Designing a minibinder against a Streptomyces DUF3846 protein

A tryptophan on a target helix, touched by three binder side chains, marks this site on a DUF3846 domain-containing protein from Streptomyces. All structures and binding outcomes here are computed predictions, and none comes from an assay.

Target sequence: MTALRYAVITPDGNLTHHDGPLAWDTLLGPEGRARVHLPGLAVAGWVNDIGLLYPERYPRNITGSCVLATLGANIQPYAGPVVFTGWNPANTARGLLEIQSLPQPVEHLDFAHGAVLKALAGQTPRELSPSWAEQIREIAEHARTAPTPGITIRTVRLP

Starting binder, 94 residues: SSAKQKLFRLQMLIPYGANADPDWFKELAKAAIEEMEGLVEEMEEEGESEEDIKKVKKAIEILKSAKSLEELKKLLKNKSNKDILFEVYDRIMQ

Computed backbone of the complex, before any changes:
Amino acid sequence: MTALRYAVITPDGNLTHHDGPLAWDTLLGPEGRARVHLPGLAVAGWVNDIGLLYPERYPRNITGSCVLATLGANIQPYAGPVVFTGWNPANTARGLLEIQSLPQPVEHLDFAHGAVLKALAGQTPRELSPSWAEQIREIAEHARTAPTPGITIRTVRLP
Amino acid sequence: SSAKQKLFRLQMLIPYGANADPDWFKELAKAAIEEMEGLVEEMEEEGESEEDIKKVKKAIEILKSAKSLEELKKLLKNKSNKDILFEVYDRIMQ
């Protein structure tokens, strides 16, 4: 319905910016979505709810996992595309949607993405320390190699 | 550790964290200060040089004097302050 500004990091590591409807099934797949909490930011990340279970369809997003981690998310693998939107949980009390356009300017996301790409290429961004870049590479290795988290799999007998 | 993760995240806020919640900045800064104070104690016990200890104390002063992320960013436009803070971060993170 409403057009929103959002961004996507695809599993190949590319960041794209969009202004349009949040077609969740197209963006993340039909299995549902999970919100990735970014403490202290008016921004939310979004991923496929069960994407870690299906790596052929939802490959692990190494760049997206590193960007999420440096923005404050839990350090863990994330799978498939990562969508970024504005997020304001106070809006529900005002009769407004909690999901909003990404705040402008989006320099924070663009900088984080570029910095992560430099670190993954073995460089240290000029604005950050060598230890930050090493931490990104450790997060990337964890995202690549960590086992799928333990999940109680329930037998689901259809709708 | 939890403190090291908070230091990692604080570094990202410095150049471009304009929209960060002030309380989150304060939490990250507090964690960084506590880690640096522990480092000073360890360095004093091990008899490290006064020059090296003074650098860590200067990093603590920089973080304590900044009441907000904007003030910290302003302090870090001074290259000497930035170099000191990042050198201490690298030492803690190793």

The binder's first helix sets Phe8, Gln11 and Met12 against that tryptophan, the target's Trp132. Each candidate edits the binder and is compared with the parent sequence, meaning the best design so far.

1. Would a candidate with phenylalanine in place of Tyr16 and aspartate in place of Asn19 be preferred over the parent sequence? Prediction: No, the parent binds better. Tyr16 originally rests against target His108 and Phe111, while Asn19 grazes target Gly40 and Leu41. The candidate has no reliable modelled placement, so neither the lost hydroxyl nor the added charge can be singled out.

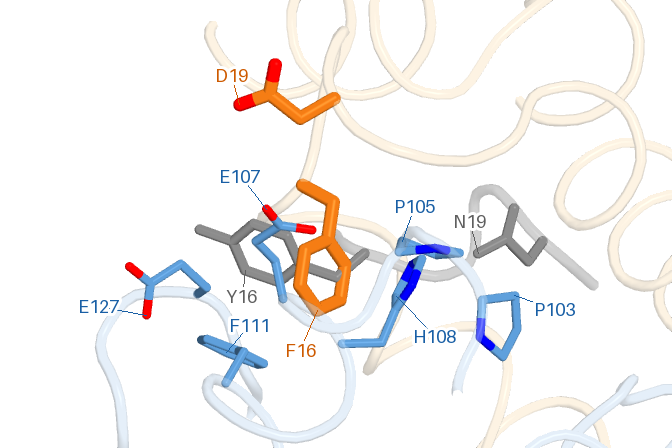
Phenylalanine in place of Tyr16 and aspartate in place of Asn19, with old side chains gray, new ones orange and target residues, including His108 and Phe111, blue. Here and below, any dashes link polar atoms that lie close in one sampled model; the text follows the consensus of the predictions, so the two can differ.

2. Is a candidate with valine in place of Phe8 and methionine in place of Pro15 worth making for tighter binding? Prediction: No, it probably binds worse. Phe8 nestles among target Thr70, Trp132, Gln135, Ile136 and Ile139, and Pro15 meets target Phe111, Glu127 and Leu128. The new arrangement is uncertain, but valine may be too small to replace the ring.

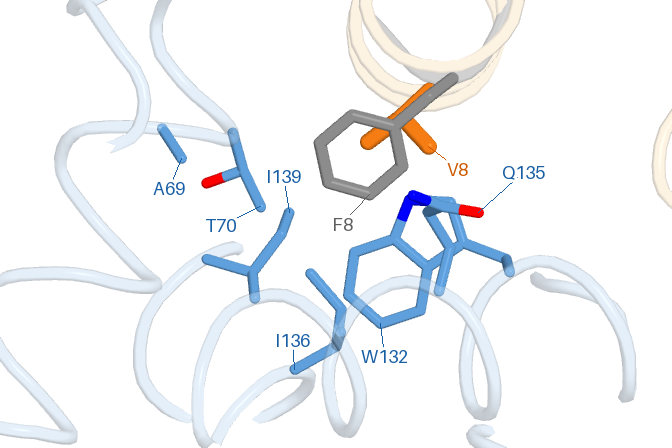
Valine in place of Phe8, near target Thr70, Trp132 and Ile136.

3. Are lysine in place of Phe8 and glutamine in place of Lys82 likely to hurt the interaction? Prediction: Yes, they likely do. Lys82 only brushes target Arg126 and Glu127, so suspicion falls on putting a charge in the largely nonpolar pocket that holds Phe8. No dependable structure confirms this.

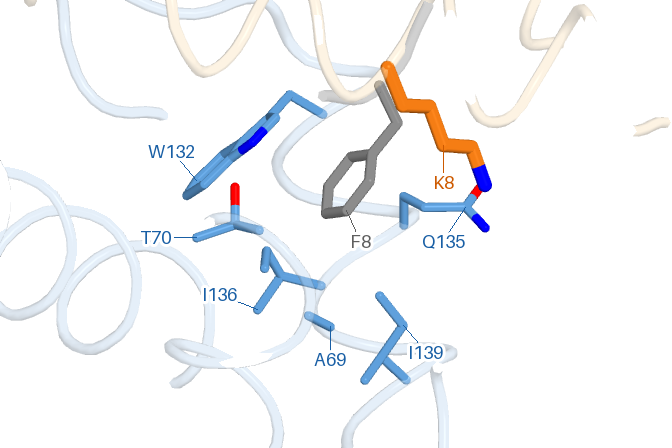
Lysine in place of Phe8, overlaid on the parent's pose near target Trp132 and Ile139.

4. Leucine in place of Arg9 and glycine in place of Ala18: keep or toss? Prediction: Keep; binding improves. Arg9 hydrogen-bonds to the backbone of target Ala69 and Ala73, whereas leucine retains only the packing against target Gly72. Binder position 18 makes no lasting contact either way, and the binder's Gln5 and Trp24 lose some packing, so the contacts do not explain the gain. Both edits enter the parent sequence.

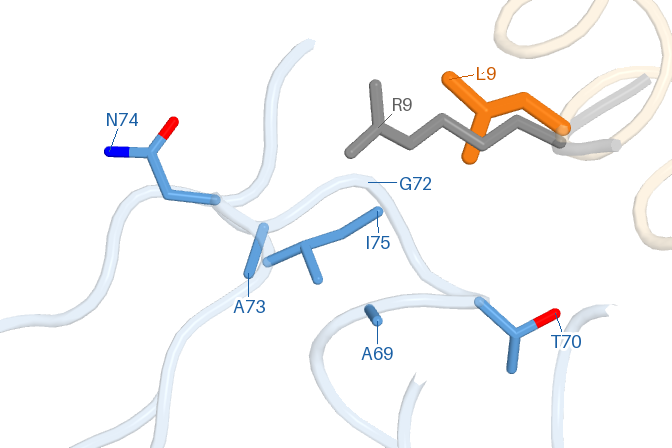
Leucine in place of Arg9, beside target Ala69, Gly72 and Ala73.

5. True or false: valine in place of Ala20 and phenylalanine in place of Tyr89 would cost some binding? Prediction: False; the candidate gains binding. Valine, like alanine, skims target Gly40 and Leu41, while phenylalanine gives up tyrosine's faint touch on target Ser131. The interface offers no clear reason for the improvement. Both edits are carried forward.

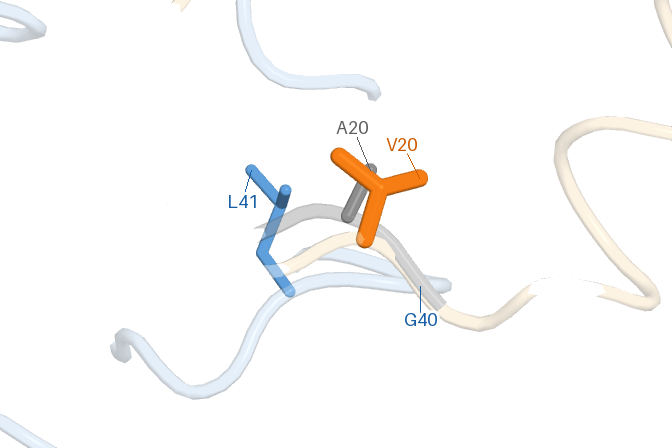
Valine in place of Ala20, near target Gly40 and Leu41.

6. Would glutamate in place of Phe8 and histidine in place of Asp90 be preferred for engaging the target? Prediction: No, the parent binds far better. The candidate cannot be placed with confidence. Glutamate would bring charge into the pocket beside target Trp132, and histidine may disrupt the hydrogen bonds from Asp90 to the side chain and backbone of target Ser131.

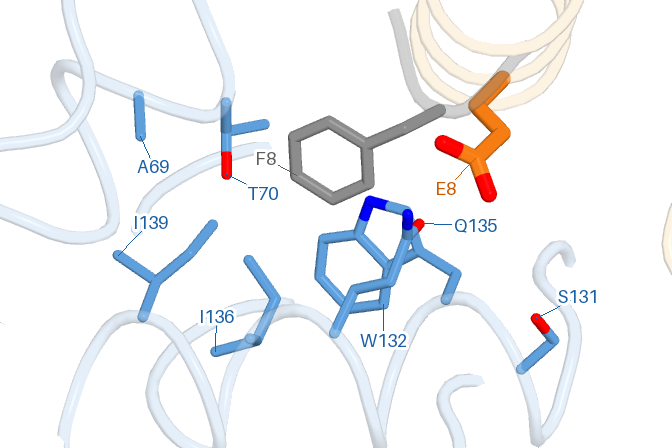
Glutamate in place of Phe8, among target Trp132, Ile136 and Ile139.

7. Is a candidate with serine in place of Trp24 and tryptophan in place of Phe86 worth synthesizing? Prediction: No, it probably binds far worse. Trp24 covers the target loop from Pro39 to Leu41. Serine loses that contact, and the binder's Asp21 loses its backbone hydrogen bond to target Gly40. The bulkier Trp86 trades packing against target Leu128 for a glancing touch on target Glu127.

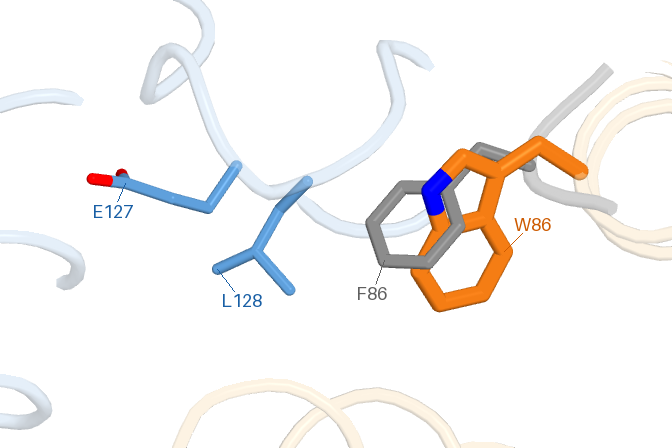
Tryptophan in place of Phe86, near target Glu127 and Leu128.

8. Are serine in place of Gln5 and asparagine in place of Gln11 likely to harm binding? Prediction: Yes, probably. Serine drops the hydrogen bond that Gln5 makes to target Gln135 in this parent. Asparagine still reaches the side chains of target Ser129 and Trp132 but misses that serine's backbone, plausibly because it is one carbon shorter than glutamine.

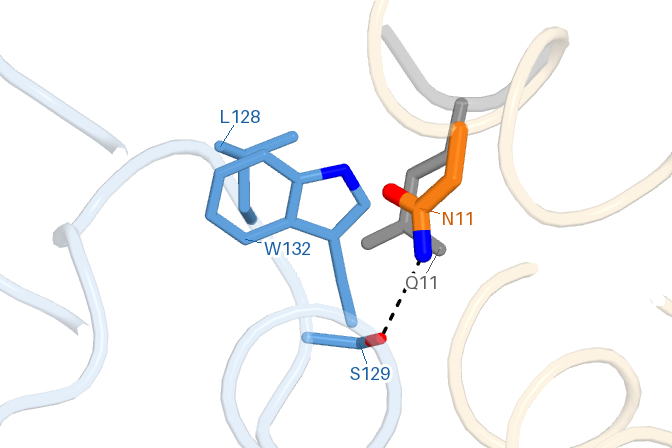
Asparagine in place of Gln11, beside target Ser129 and Trp132.

9. Asparagine in place of Gln5 and valine in place of Gln11: keep or toss? Prediction: Toss; binding worsens greatly. The bond to target Gln135 goes again, and valine, with no polar side-chain group, loses both bonds to target Ser129. The binder's Met12 also parts from target Phe111 and Ala112, and its Asp90 from the backbone of target Ser131.

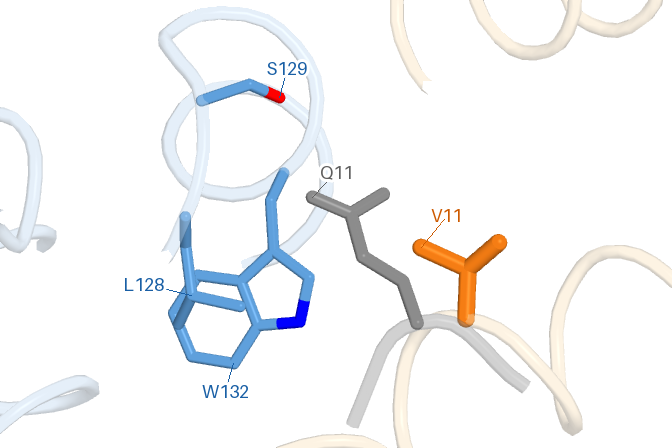
Valine in place of Gln11, near target Leu128, Ser129 and Trp132.

10. True or false: asparagine in place of Trp24 and leucine in place of Phe86 would sacrifice some binding? Prediction: True, binding weakens. Leucine preserves the contact with target Leu128, but asparagine leaves the target's Gly40 loop, and the backbone bond from binder Asp21 disappears again. This suggests that the large Trp24 ring helps hold the two loops together.

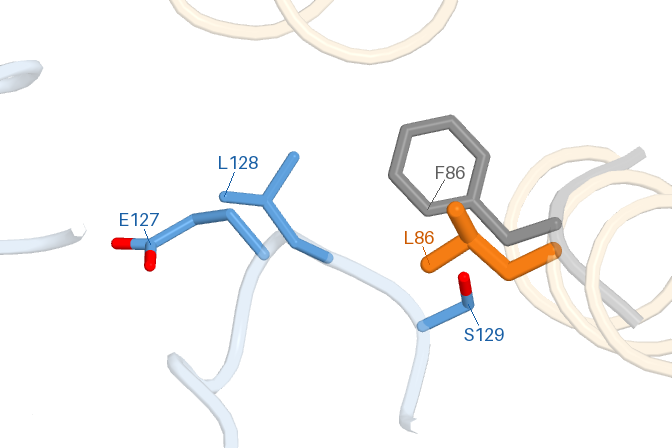
Leucine in place of Phe86, beside target Leu128 and Ser129.

11. Would glutamate in place of Met12 and histidine in place of Asp21 improve on the parent sequence? Prediction: No, the parent binds much better. Met12 lies among target Thr70, Phe111, Ala112 and Trp132, where burying a carboxylate should be costly. Histidine might also disturb the backbone pairing with target Gly40, but no trustworthy complex emerges to show either effect.

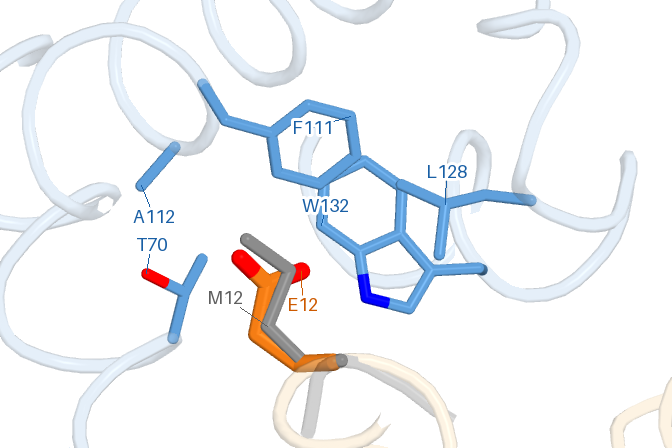
Glutamate in place of Met12, overlaid on the parent's pose near target Phe111 and Trp132.

12. Is a candidate with phenylalanine in place of Gln5 and valine in place of Gln11 worth making? Prediction: No, it probably binds much worse. Phe5 exchanges the hydrogen bond to target Gln135 for packing against target Ile75. That apparently cannot offset the bonds lost from Gln11 to target Ser129 and from binder Asp90 to the target's Ser131 backbone.

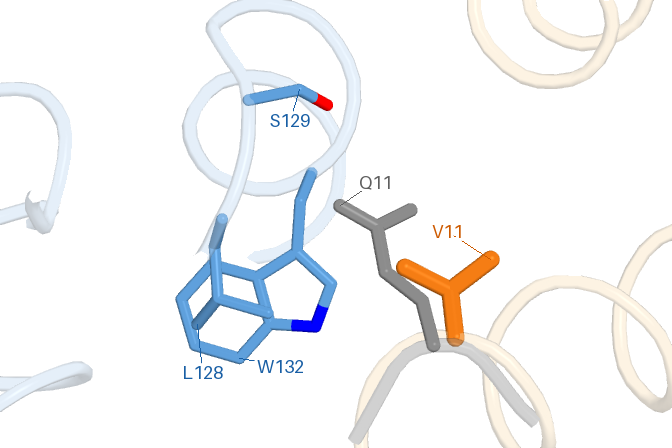
Valine in place of Gln11, with target Ser129 and Trp132.

13. Are tyrosine in place of Gln11 and isoleucine in place of Trp24 likely to hurt the interaction? Prediction: Yes, severely. With no convincing placement, the reasons are tentative. Tyrosine may be too bulky for glutamine's space by target Ser129 and Trp132, and isoleucine offers less surface to the target's Gly40 loop.

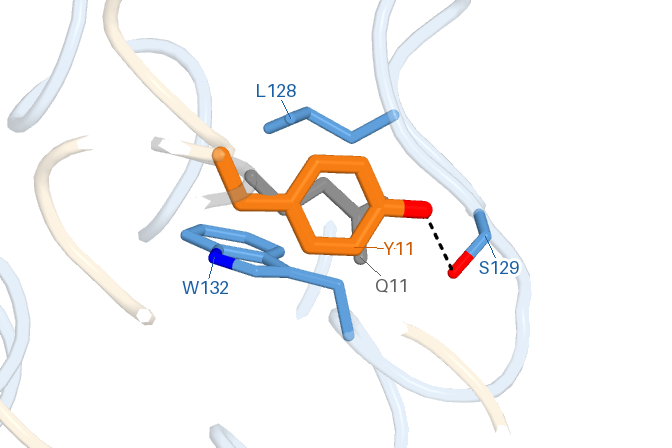
Tyrosine in place of Gln11, near target Ser129 and Trp132.

14. Tyrosine in place of Phe8 and valine in place of Gln11: keep or toss? Prediction: Toss; binding falls sharply. Of the pocket contacts made by Phe8, tyrosine keeps only target Gln135, suggesting that even a hydroxyl fits poorly. Valine touches target Trp132 but again forfeits the bonds to target Ser129, so tyrosine cannot be blamed alone.

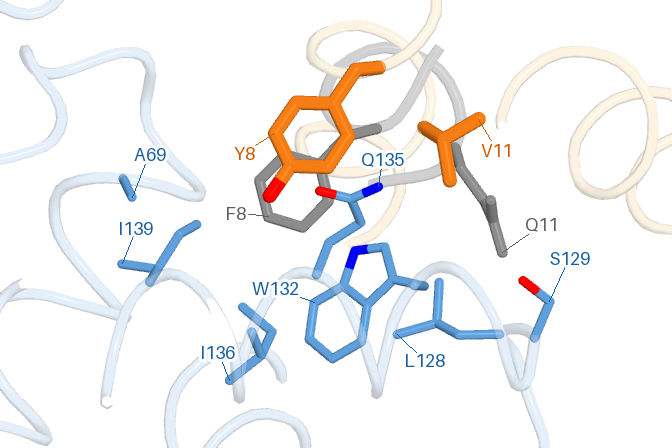
Tyrosine in place of Phe8 and valine in place of Gln11, near target Ser129, Trp132 and Gln135.

15. True or false: phenylalanine in place of Tyr16 and asparagine in place of Gly18 would cost some binding? Prediction: False; binding strengthens. Phe16 keeps tyrosine's contacts in this parent, target Leu71 and His108, and adds target Leu41 and Gln104. Position 18 loses a backbone hydrogen bond to target His108, but binder Asn19 now lies against that histidine, and binder Leu13 meets target Leu41. Broader packing may explain the gain, and both edits are kept. The same phenylalanine appears in candidate 1, so its partner edit or the surrounding sequence evidently matters.

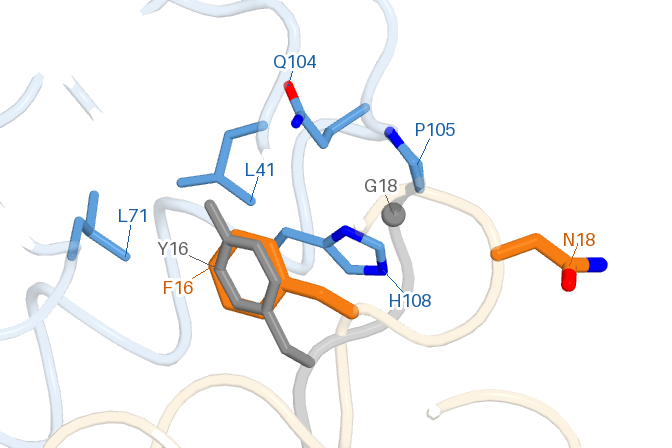
Phenylalanine in place of Tyr16 and asparagine in place of Gly18, near target Leu41, Leu71 and His108.

16. Would leucine in place of Met12 and phenylalanine in place of Asn19 be preferred over the parent sequence? Prediction: No, the parent binds far better. The candidate's position is unresolved. Branched leucine may fit between target Phe111 and Trp132 less well than flexible methionine, or phenylalanine may crowd target Gln104 and His108, where Asn19 rests.

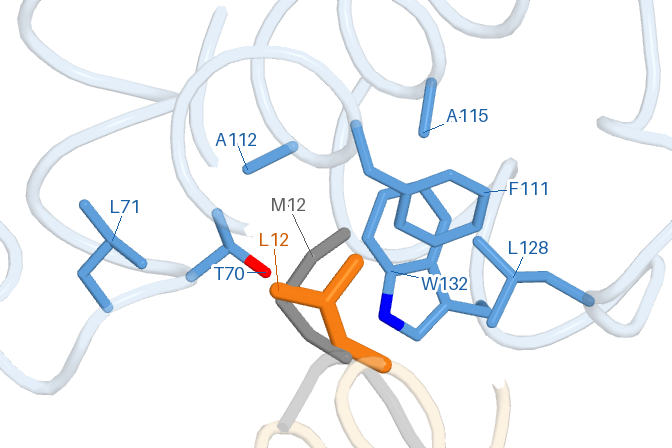
Leucine in place of Met12, among target Thr70, Phe111 and Trp132.

Candidate 15 is the best overall, with a confidently modelled interface and far better predicted binding than the start. It has leucine in place of Arg9, phenylalanine in place of both Tyr16 and Tyr89, asparagine in place of Ala18 and valine in place of Ala20.

Final sequence: SSAKQKLFLLQMLIPFGNNVDPDWFKELAKAAIEEMEGLVEEMEEEGESEEDIKKVKKAIEILKSAKSLEELKKLLKNKSNKDILFEVFDRIMQ

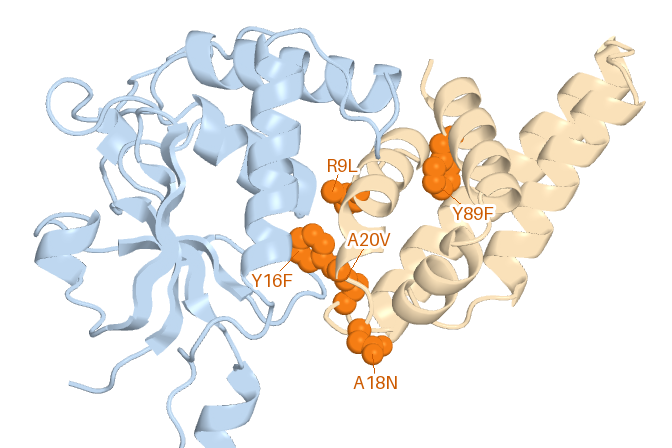
The final complex, with the target pale blue, the binder pale orange and side chains that differ from the start as orange spheres.

For this target, the predictions favor a mostly nonpolar face on the binder's first helix: Phe8 and Met12 against target Trp132, Leu9 by target Gly72, and Leu13 and Phe16 by target Leu41. They also favor polar groups of suitable reach, with Gln11 bonding to target Ser129 and Asp90 to target Ser131. At the edges, the binder's large Trp24 ring and Asp21 backbone hold the target's Gly40 loop, while binder Phe86 covers target Leu128.

Because the edits come in pairs, lessons about single positions remain inferences. The predictions favor avoiding charge at binder positions 8 and 12, smaller side chains at 24, and even similar-looking replacements for Phe8, Gln11 or Met12.